Editing a minibinder against bacterial ribonuclease H

The starting design is a 73-residue minibinder that rests its second and third helices and neighbouring loops against bacterial ribonuclease H.

Target sequence: MITVYADGSAIGNPGPGGWAAILVSEDGASRTLTGGAAHTTNNRMELMAATEALQVLPADVPSVVFCDSEYVVKGATIWRRDWKRRGWKSSSGKLVANLDLWQALYAVLDTRPLATFRWVRGHAGNRLNETADKLARAEAEKRKLARDTRTDPAPFGRQWEEGR

Starting binder sequence: MTAEEVEAELRALIREARAKYGPDSDEAKIVRNNAMQPIRYPSLSLAYARQFLRFLREDFDAGRIVDPSSRPR

In silico complex, binder last:
Amino acid sequence: MITVYADGSAIGNPGPGGWAAILVSEDGASRTLTGGAAHTTNNRMELMAATEALQVLPADVPSVVFCDSEYVVKGATIWRRDWKRRGWKSSSGKLVANLDLWQALYAVLDTRPLATFRWVRGHAGNRLNETADKLARAEAEKRKLARDTRTDPAPFGRQWEEGR
Amino acid sequence: MTAEEVEAELRALIREARAKYGPDSDEAKIVRNNAMQPIRYPSLSLAYARQFLRFLREDFDAGRIVDPSSRPR
Repeated sequence: MITVYADGSAIGNPGPGGWAAILVSEDGASRTLTGGAAHTTNNRMELMAATEALQVLPADVPSVVFCDSEYVVKGATIWRRDWKRRGWKSSSGKLVANLDLWQALYAVLDTRPLATFRWVRGHAGNRLNETADKLARAEAEKRKLARDTRTDPAPFGRQWEEGR
Repeated sequence: MTAEEVEAELRALIREARAKYGPDSDEAKIVRNNAMQPIRYPSLSLAYARQFLRFLREDFDAGRIVDPSSRPR
């Protein structure tokens, strides 16, 4: 069984965001995936982390995704059936939030029947969950810095040269 | 544990979660969907089904199905 520790974060929420996933094989070998977006939400980054991690796994290998997002766990485990029956609409007639990312996750899950989700309490001593959190925050901070320096019309044009 | 014993325990977890949390609770729905995973896919190895049962039993006994503080009330 492969274990995945997925986490996502957005500064300001919405704002610069990052996600991370740590994949651990039964022999203890690990692989780290990271990414992000310049303007996003915590929930979207949590969904990205889970989806990207599952995409790189073999379809026939049992896997468990640990995440501290109850939103991701419930959506992956119990909300899909009711959303599909209702045409992906809330009672207000609007499409459910983050439908693009949910449909991407569900497409990946359709080819991975051995993938499951477990909720973990964040910041409760799970070393790999805490590492995934740090990596997701680092990706968000990189994008915040890039946004703040990229949009700066600096009259000197030289501060990016010190970007160390 | 045999394959029959693992399946019986997975089905027992479904019933226990319904009894503890109610059949319409998120906890009961999550336990059912997860416990049916190794039952629904009989091509899975017995080793996988046993490990899956351990995970699900541990979470259920510890009350770690979802964060109770995030339930709408």

The binder's second helix runs from target Lys74, Thr77 and Ile78 across to Pro113 and Thr116. Its third helix covers target Met1, Pro62, Val64 and Arg118, and the loop after it reaches target Glu70 and Trp119. All structures and effects on binding described here are computed predictions, not measurements. Each round edits the parent sequence, meaning the best design so far.

Round 1 makes D67N, and the predicted affinity about equals that of the parent sequence. Binder Asp67, in the final loop, lies against target Glu70 and Trp119. Asparagine keeps both contacts and adds a backbone hydrogen bond to Glu70, but neither that bond nor removing the charge brings a clear benefit. The edit is not kept.

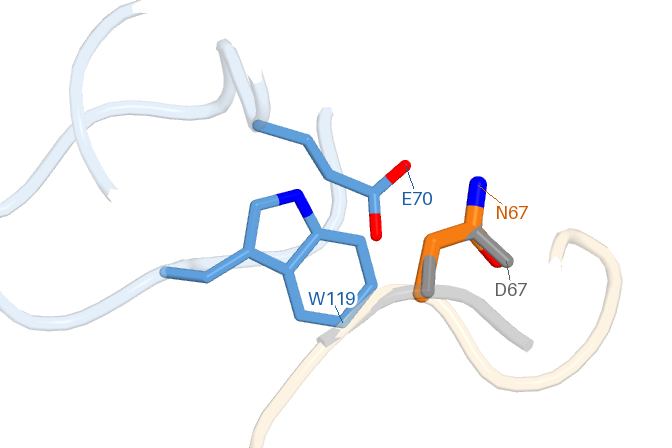
D67N is shown beside target Glu70 and Trp119, with the old side chain gray, the new one orange and target residues blue. Dashes in these pictures mark polar contacts in a single prediction; some don't hold up in repeat predictions, and the text doesn't count them.

In round 2, K29W, I30T and V66K are likely a large setback. In the parent, binder Lys29 and Ile30 meet target Ile78 from the second helix, while loop residue Val66 touches target Glu70 and Lys74. The variant cannot be placed reliably on the target. Lost nonpolar contact or a new positive charge near Lys74 could be responsible.

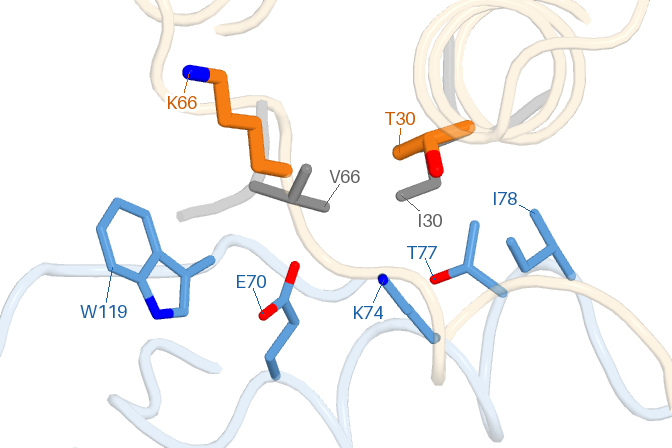
I30T and V66K are overlaid on the earlier pose near target Glu70, Lys74, Thr77 and Ile78.

Round 3 combines R64F, I65V and S70Y, and predicted affinity is compromised. In the binder's final loop, Arg64 sits near the like-charged target Arg118, Ile65 grazes target Trp119, and Ser70 hydrogen-bonds to target Glu70. No dependable complex emerges. Tyrosine may be too bulky to replace serine, although its effect is not isolated.

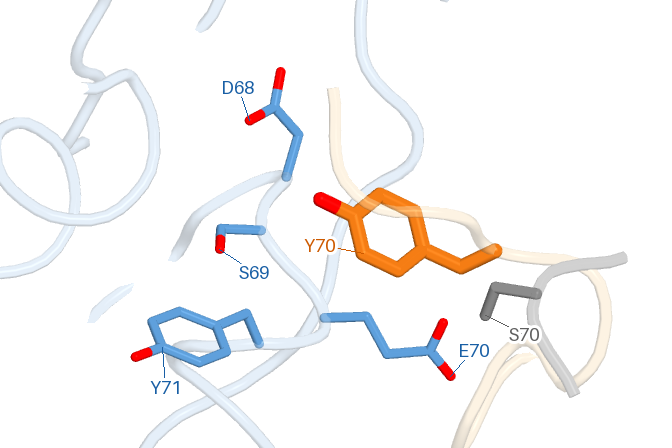
S70Y is overlaid on the earlier pose beside target Asp68, Ser69, Glu70 and Tyr71.

Round 4 evaluates Y41K, F55V and S70N. This binder is predicted to bind far more weakly than the parent sequence, and its position is uncertain. Binder Tyr41 normally rests on target Pro113, and binder Phe55 on target Val64 and Arg118. Removing both rings plausibly costs broad packing surfaces.

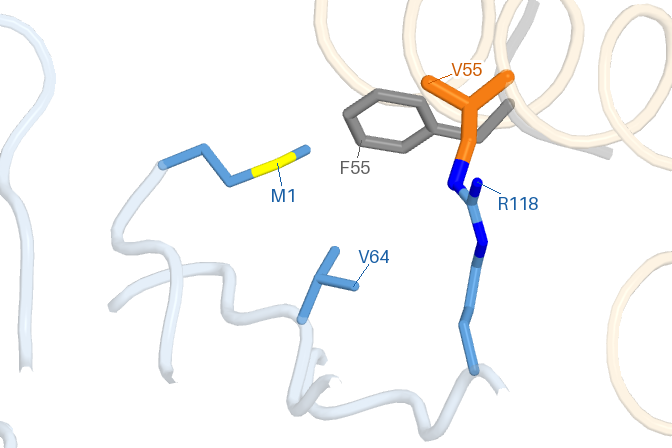
F55V is shown with target Met1, Val64 and Arg118.

In round 5, the modelled affinity conferred by D59S, R64P and D67N trails far behind that of the parent sequence, with no trustworthy placement. D67N was neutral alone, so suspicion falls on the others. Serine cannot keep the salt bridge from binder Asp59, in the third helix, to target Arg118, and proline may distort the following loop.

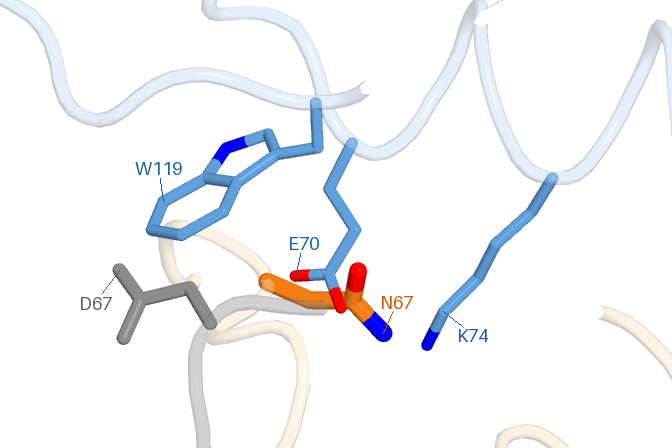
D67N is overlaid on the earlier pose near target Glu70, Lys74 and Trp119.

In round 6, D26G is likely a major setback. Binder Asp26, in the second helix, forms a salt bridge with target Lys74 and touches Ile78. With glycine, the binder finds no convincing seat. Glycine removes the side chain and also tends to destabilize helices, so both effects may contribute.

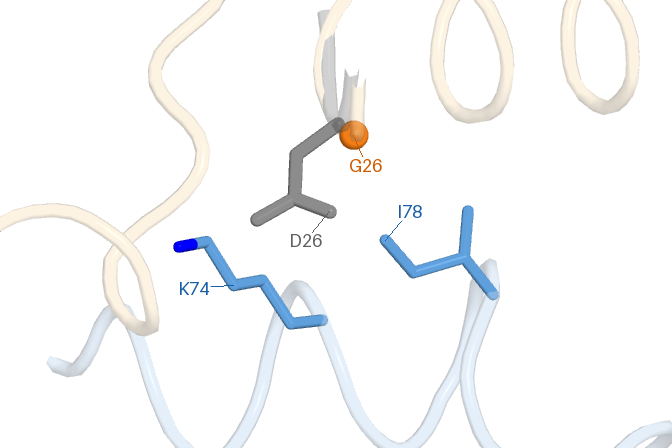
D26G is overlaid on the earlier pose beside target Lys74 and Ile78.

Round 7 makes V66F, and predicted affinity is improved. Binder Val66 reaches only target Glu70 and Lys74, whereas phenylalanine also reaches Val73 and Trp119. The larger ring seems to cover nonpolar surface that valine leaves open. Elsewhere, binder Leu44 gains contact with target Pro62 and binder Phe52 with target Val64, while binder Arg64 no longer lies close to target Arg118. This variant becomes the parent sequence.

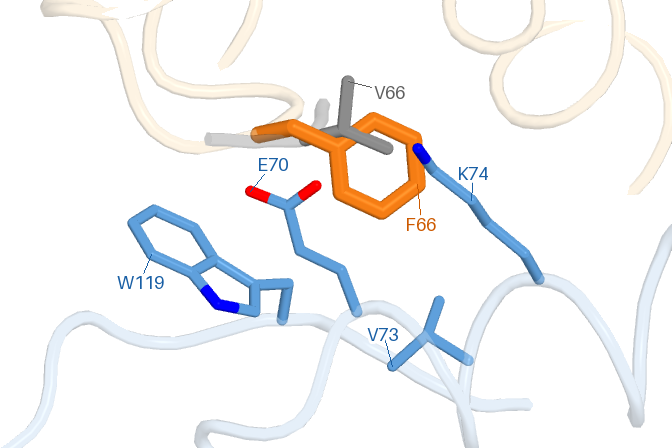
V66F is shown among target Glu70, Val73, Lys74 and Trp119.

Round 8 evaluates L44I. This binder is expected to bind more weakly than the parent sequence. From the loop before the third helix, binder Leu44 touches target Pro62 and Leu114, but isoleucine retains only Leu114. Binder Phe52 also loses target Val64, though binder Ile30 picks up target Val73. Branching closer to the backbone apparently fits less well, even at equal size.

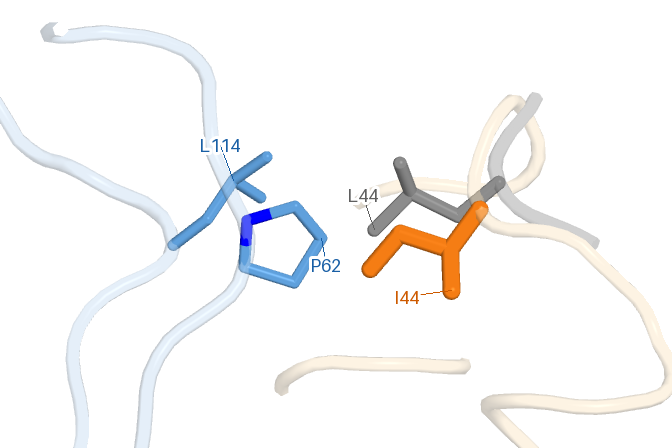
L44I is shown with target Pro62 and Leu114.

In round 9, the predicted affinity conferred by I30A, N34K and R64N far exceeds that of the parent sequence. In the binder's second helix, Ala30 only brushes target Thr77 and Ile78, where isoleucine made fuller contact. Binder Lys34 keeps asparagine's hydrogen bond to the backbone of target Phe117 and adds packing against Thr77. In the loop, binder Asn64 settles against target Trp119, which arginine hardly reached.

Nearby, binder Asn33 trades packing for a hydrogen bond to the backbone of target Thr77, and binder Gln37 gains bonds to target Thr116 and the Ala115 backbone. Binder Leu44 loses target Pro62. A smaller residue at position 30 may let the helix sit better, but no single edit can take the credit. All three join V66F in the parent sequence.

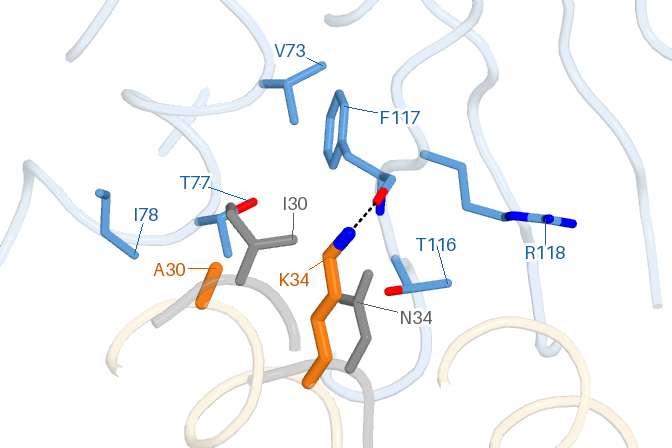
N34K and I30A are shown near target Thr77, Ile78 and Phe117.

In round 10, D26E, Q37L and L44F are likely a large setback, leaving no reliable bound arrangement. Leucine cannot supply the side-chain hydrogen bonds of binder Gln37 to target Pro113, Ala115 and Thr116. That is a plausible cause, although the longer acid facing target Lys74 and the bulkier ring facing target Leu114 may also interfere.

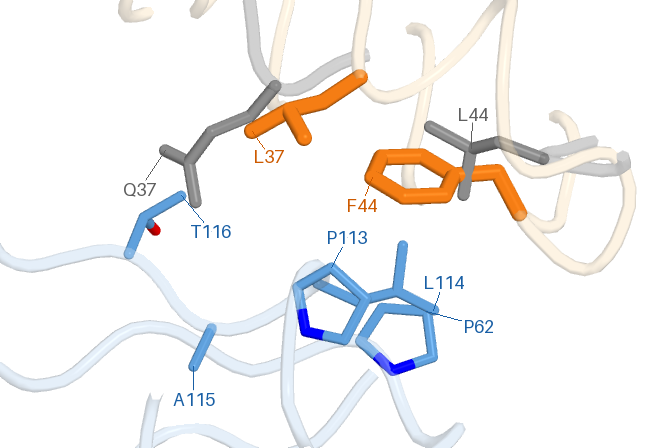
Q37L and L44F are shown with target Pro62 and Pro113 through Thr116.

Round 11 makes Q51L, and predicted affinity is severely compromised. Binder Gln51, in the third helix, lies against target Met1, and the variant's position is unresolved. Leucine would ordinarily suit a methionine neighbour, so the contacts do not explain this result.

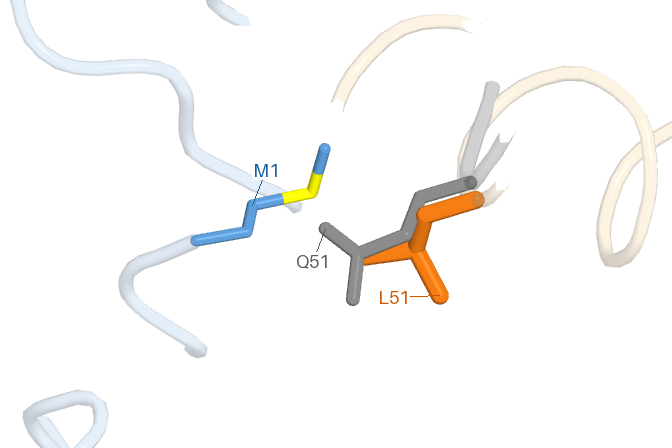
Q51L is overlaid on the earlier pose beside target Met1.

Round 12 evaluates Q37D. This binder is predicted to bind far more weakly than the parent sequence and cannot be placed with confidence. The amide of binder Gln37 can donate hydrogen bonds to backbone oxygens at target Pro113 and Ala115. Aspartate is shorter, negatively charged and normally only an acceptor, which suggests that polarity alone is insufficient here.

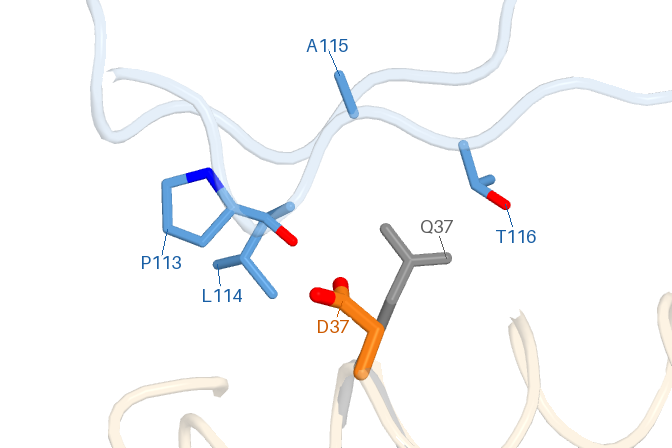
Q37D is overlaid on the earlier pose along target Pro113 through Thr116.

In round 13, the computed affinity conferred by F66E falls far below that of the parent sequence. In the current parent, binder Phe66 nestles among target Glu70, Val73, Lys74 and Ile78. Glutamate yields no credible complex. Although it might pair with Lys74, it probably sacrifices nonpolar packing and brings a like charge near Glu70.

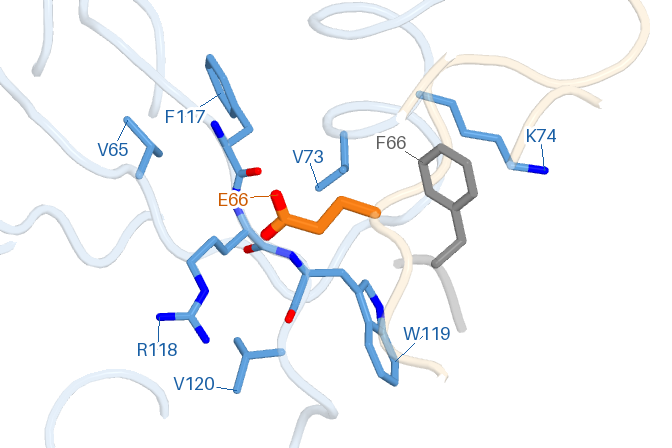
F66E is overlaid on the earlier pose near target Val73, Lys74, Phe117 and Trp119.

In round 14, K34D is likely a major setback. Binder Asp34 gains a salt bridge with target Arg118 but gives up lysine's contacts with target Thr77 and the Phe117 backbone. The hydrogen bonds that binder Asn33 and Gln37 gained in round 9 also disappear. The new bridge, even with added contacts from binder Phe55 and Phe66, appears a poor exchange for that network.

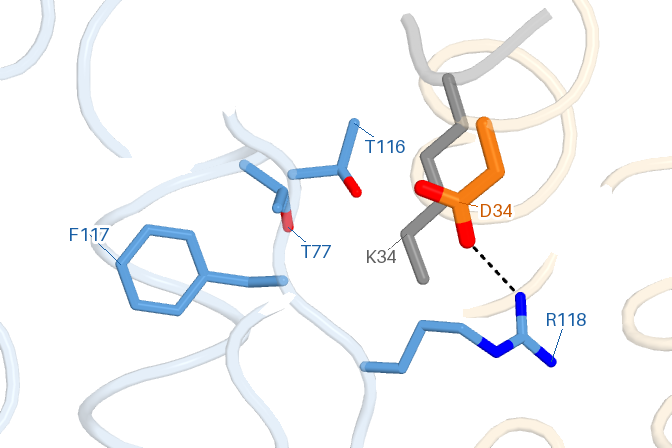
K34D is shown with target Thr77, Thr116, Phe117 and Arg118.

Round 15 combines Y41H, L44T and D59L, and expected affinity is badly compromised, with no clear placement. Binder Tyr41 and Leu44 together cover target Pro113 and Leu114, a nonpolar patch that smaller, more polar residues probably suit less well. Leucine at binder position 59 also cannot form the salt bridge to target Arg118. These costs cannot be separated.

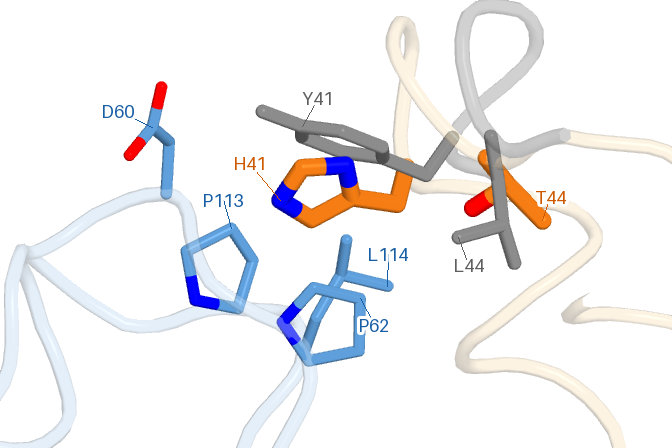
Y41H and L44T are overlaid on the earlier pose near target Pro62, Pro113 and Leu114.

Round 16 evaluates Y41M, Q51L and F55L. This binder is modelled as binding far more weakly than the parent sequence. Binder Met41 keeps target Pro113 but loses Leu114, and binder Leu55 only skims target Met1, Val64 and Arg118, which phenylalanine covered. Binder Leu51 touches target Pro62 as well as Met1, while hydrogen bonds from binder Gln37 and Tyr48 to target Thr116 and Glu26, respectively, vanish. Thinner packing may matter, but Q51L was already very costly alone.

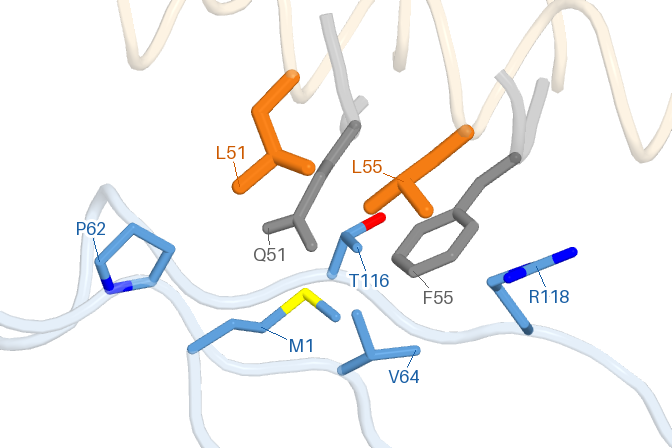
F55L and Q51L are shown with target Met1, Pro62, Val64 and Arg118.

In round 17, the predicted affinity conferred by A30D trails that of the parent sequence by a wide margin. Binder Asp30 hydrogen-bonds to target Thr77 and presses against Ile78, both of which alanine scarcely touched. However, binder Lys34 loses Thr77, and binder Phe52 and Pro68 lose target Leu114 and Trp119, respectively. Holding a charge against nonpolar Ile78 may cost more than the new bond repays.

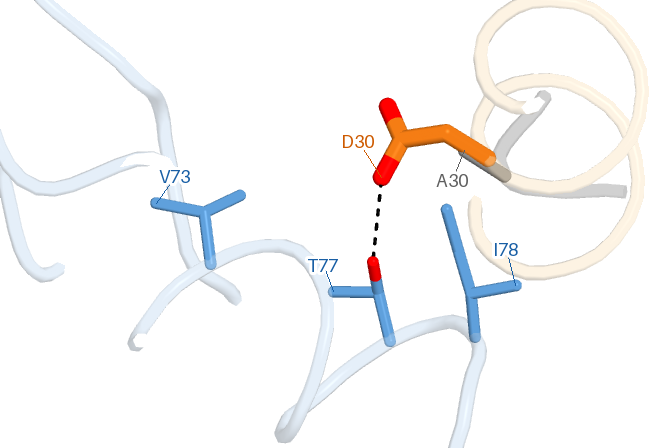
A30D is shown with target Val73, Thr77 and Ile78.

In round 18, Y41N, N64R and F66I are likely a large setback, and the bound position is uncertain. The edits remove the binder's rings over target Pro113 and Val73, and restore arginine where binder Asn64 meets target Trp119. Reduced packing in both loops is a reasonable explanation, though no edit is isolated.

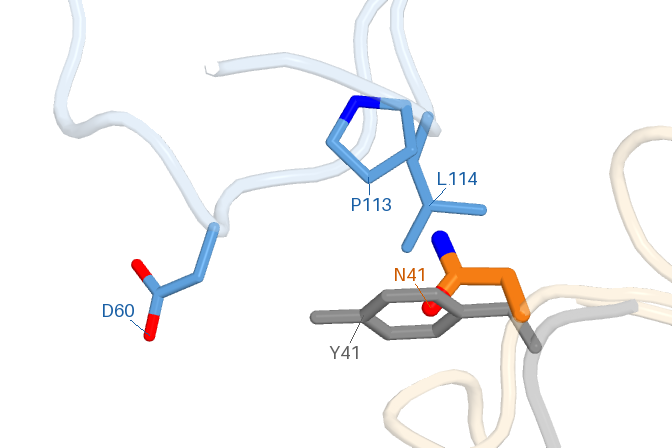
Y41N is overlaid on the earlier pose near target Asp60, Pro113 and Leu114.

The best design overall comes from round 9 and carries I30A, N34K, R64N and V66F. Its interface is modelled with confidence, and it is predicted to bind far better than the starting design.

Final binder sequence: MTAEEVEAELRALIREARAKYGPDSDEAKAVRNKAMQPIRYPSLSLAYARQFLRFLREDFDAGNIFDPSSRPR

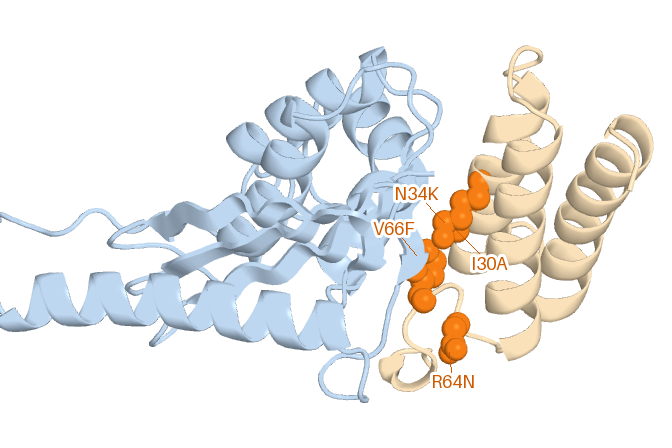
The final complex shows the target in pale blue and the binder in pale orange, with side chains changed from the start as orange spheres.

Against this target, the predictions favor a second helix with well-matched polar contacts. Binder Asp26 supplies an acid for target Lys74, while Asn33, Lys34 and Gln37 hydrogen-bond to the target backbone at Thr77 and between Pro113 and Phe117. A small, uncharged residue at position 30 accompanies this arrangement. In the binder's loops, they favor phenylalanine at 66 over target Val73 and leucine at 44 against target Leu114, and in the third helix, glutamine at 51. Support for aromatic rings at 41 and 55, an acid at 59 facing target Arg118, and neutral asparagine at 64 is less direct, because those positions change only in combinations.

The predictions disfavor acids at binder positions 30, 34, 37 and 66, glycine at 26, isoleucine at 44 and leucine at 51. They also favor preserving the second helix's existing contacts over adding an isolated salt bridge or hydrogen bond that disturbs them.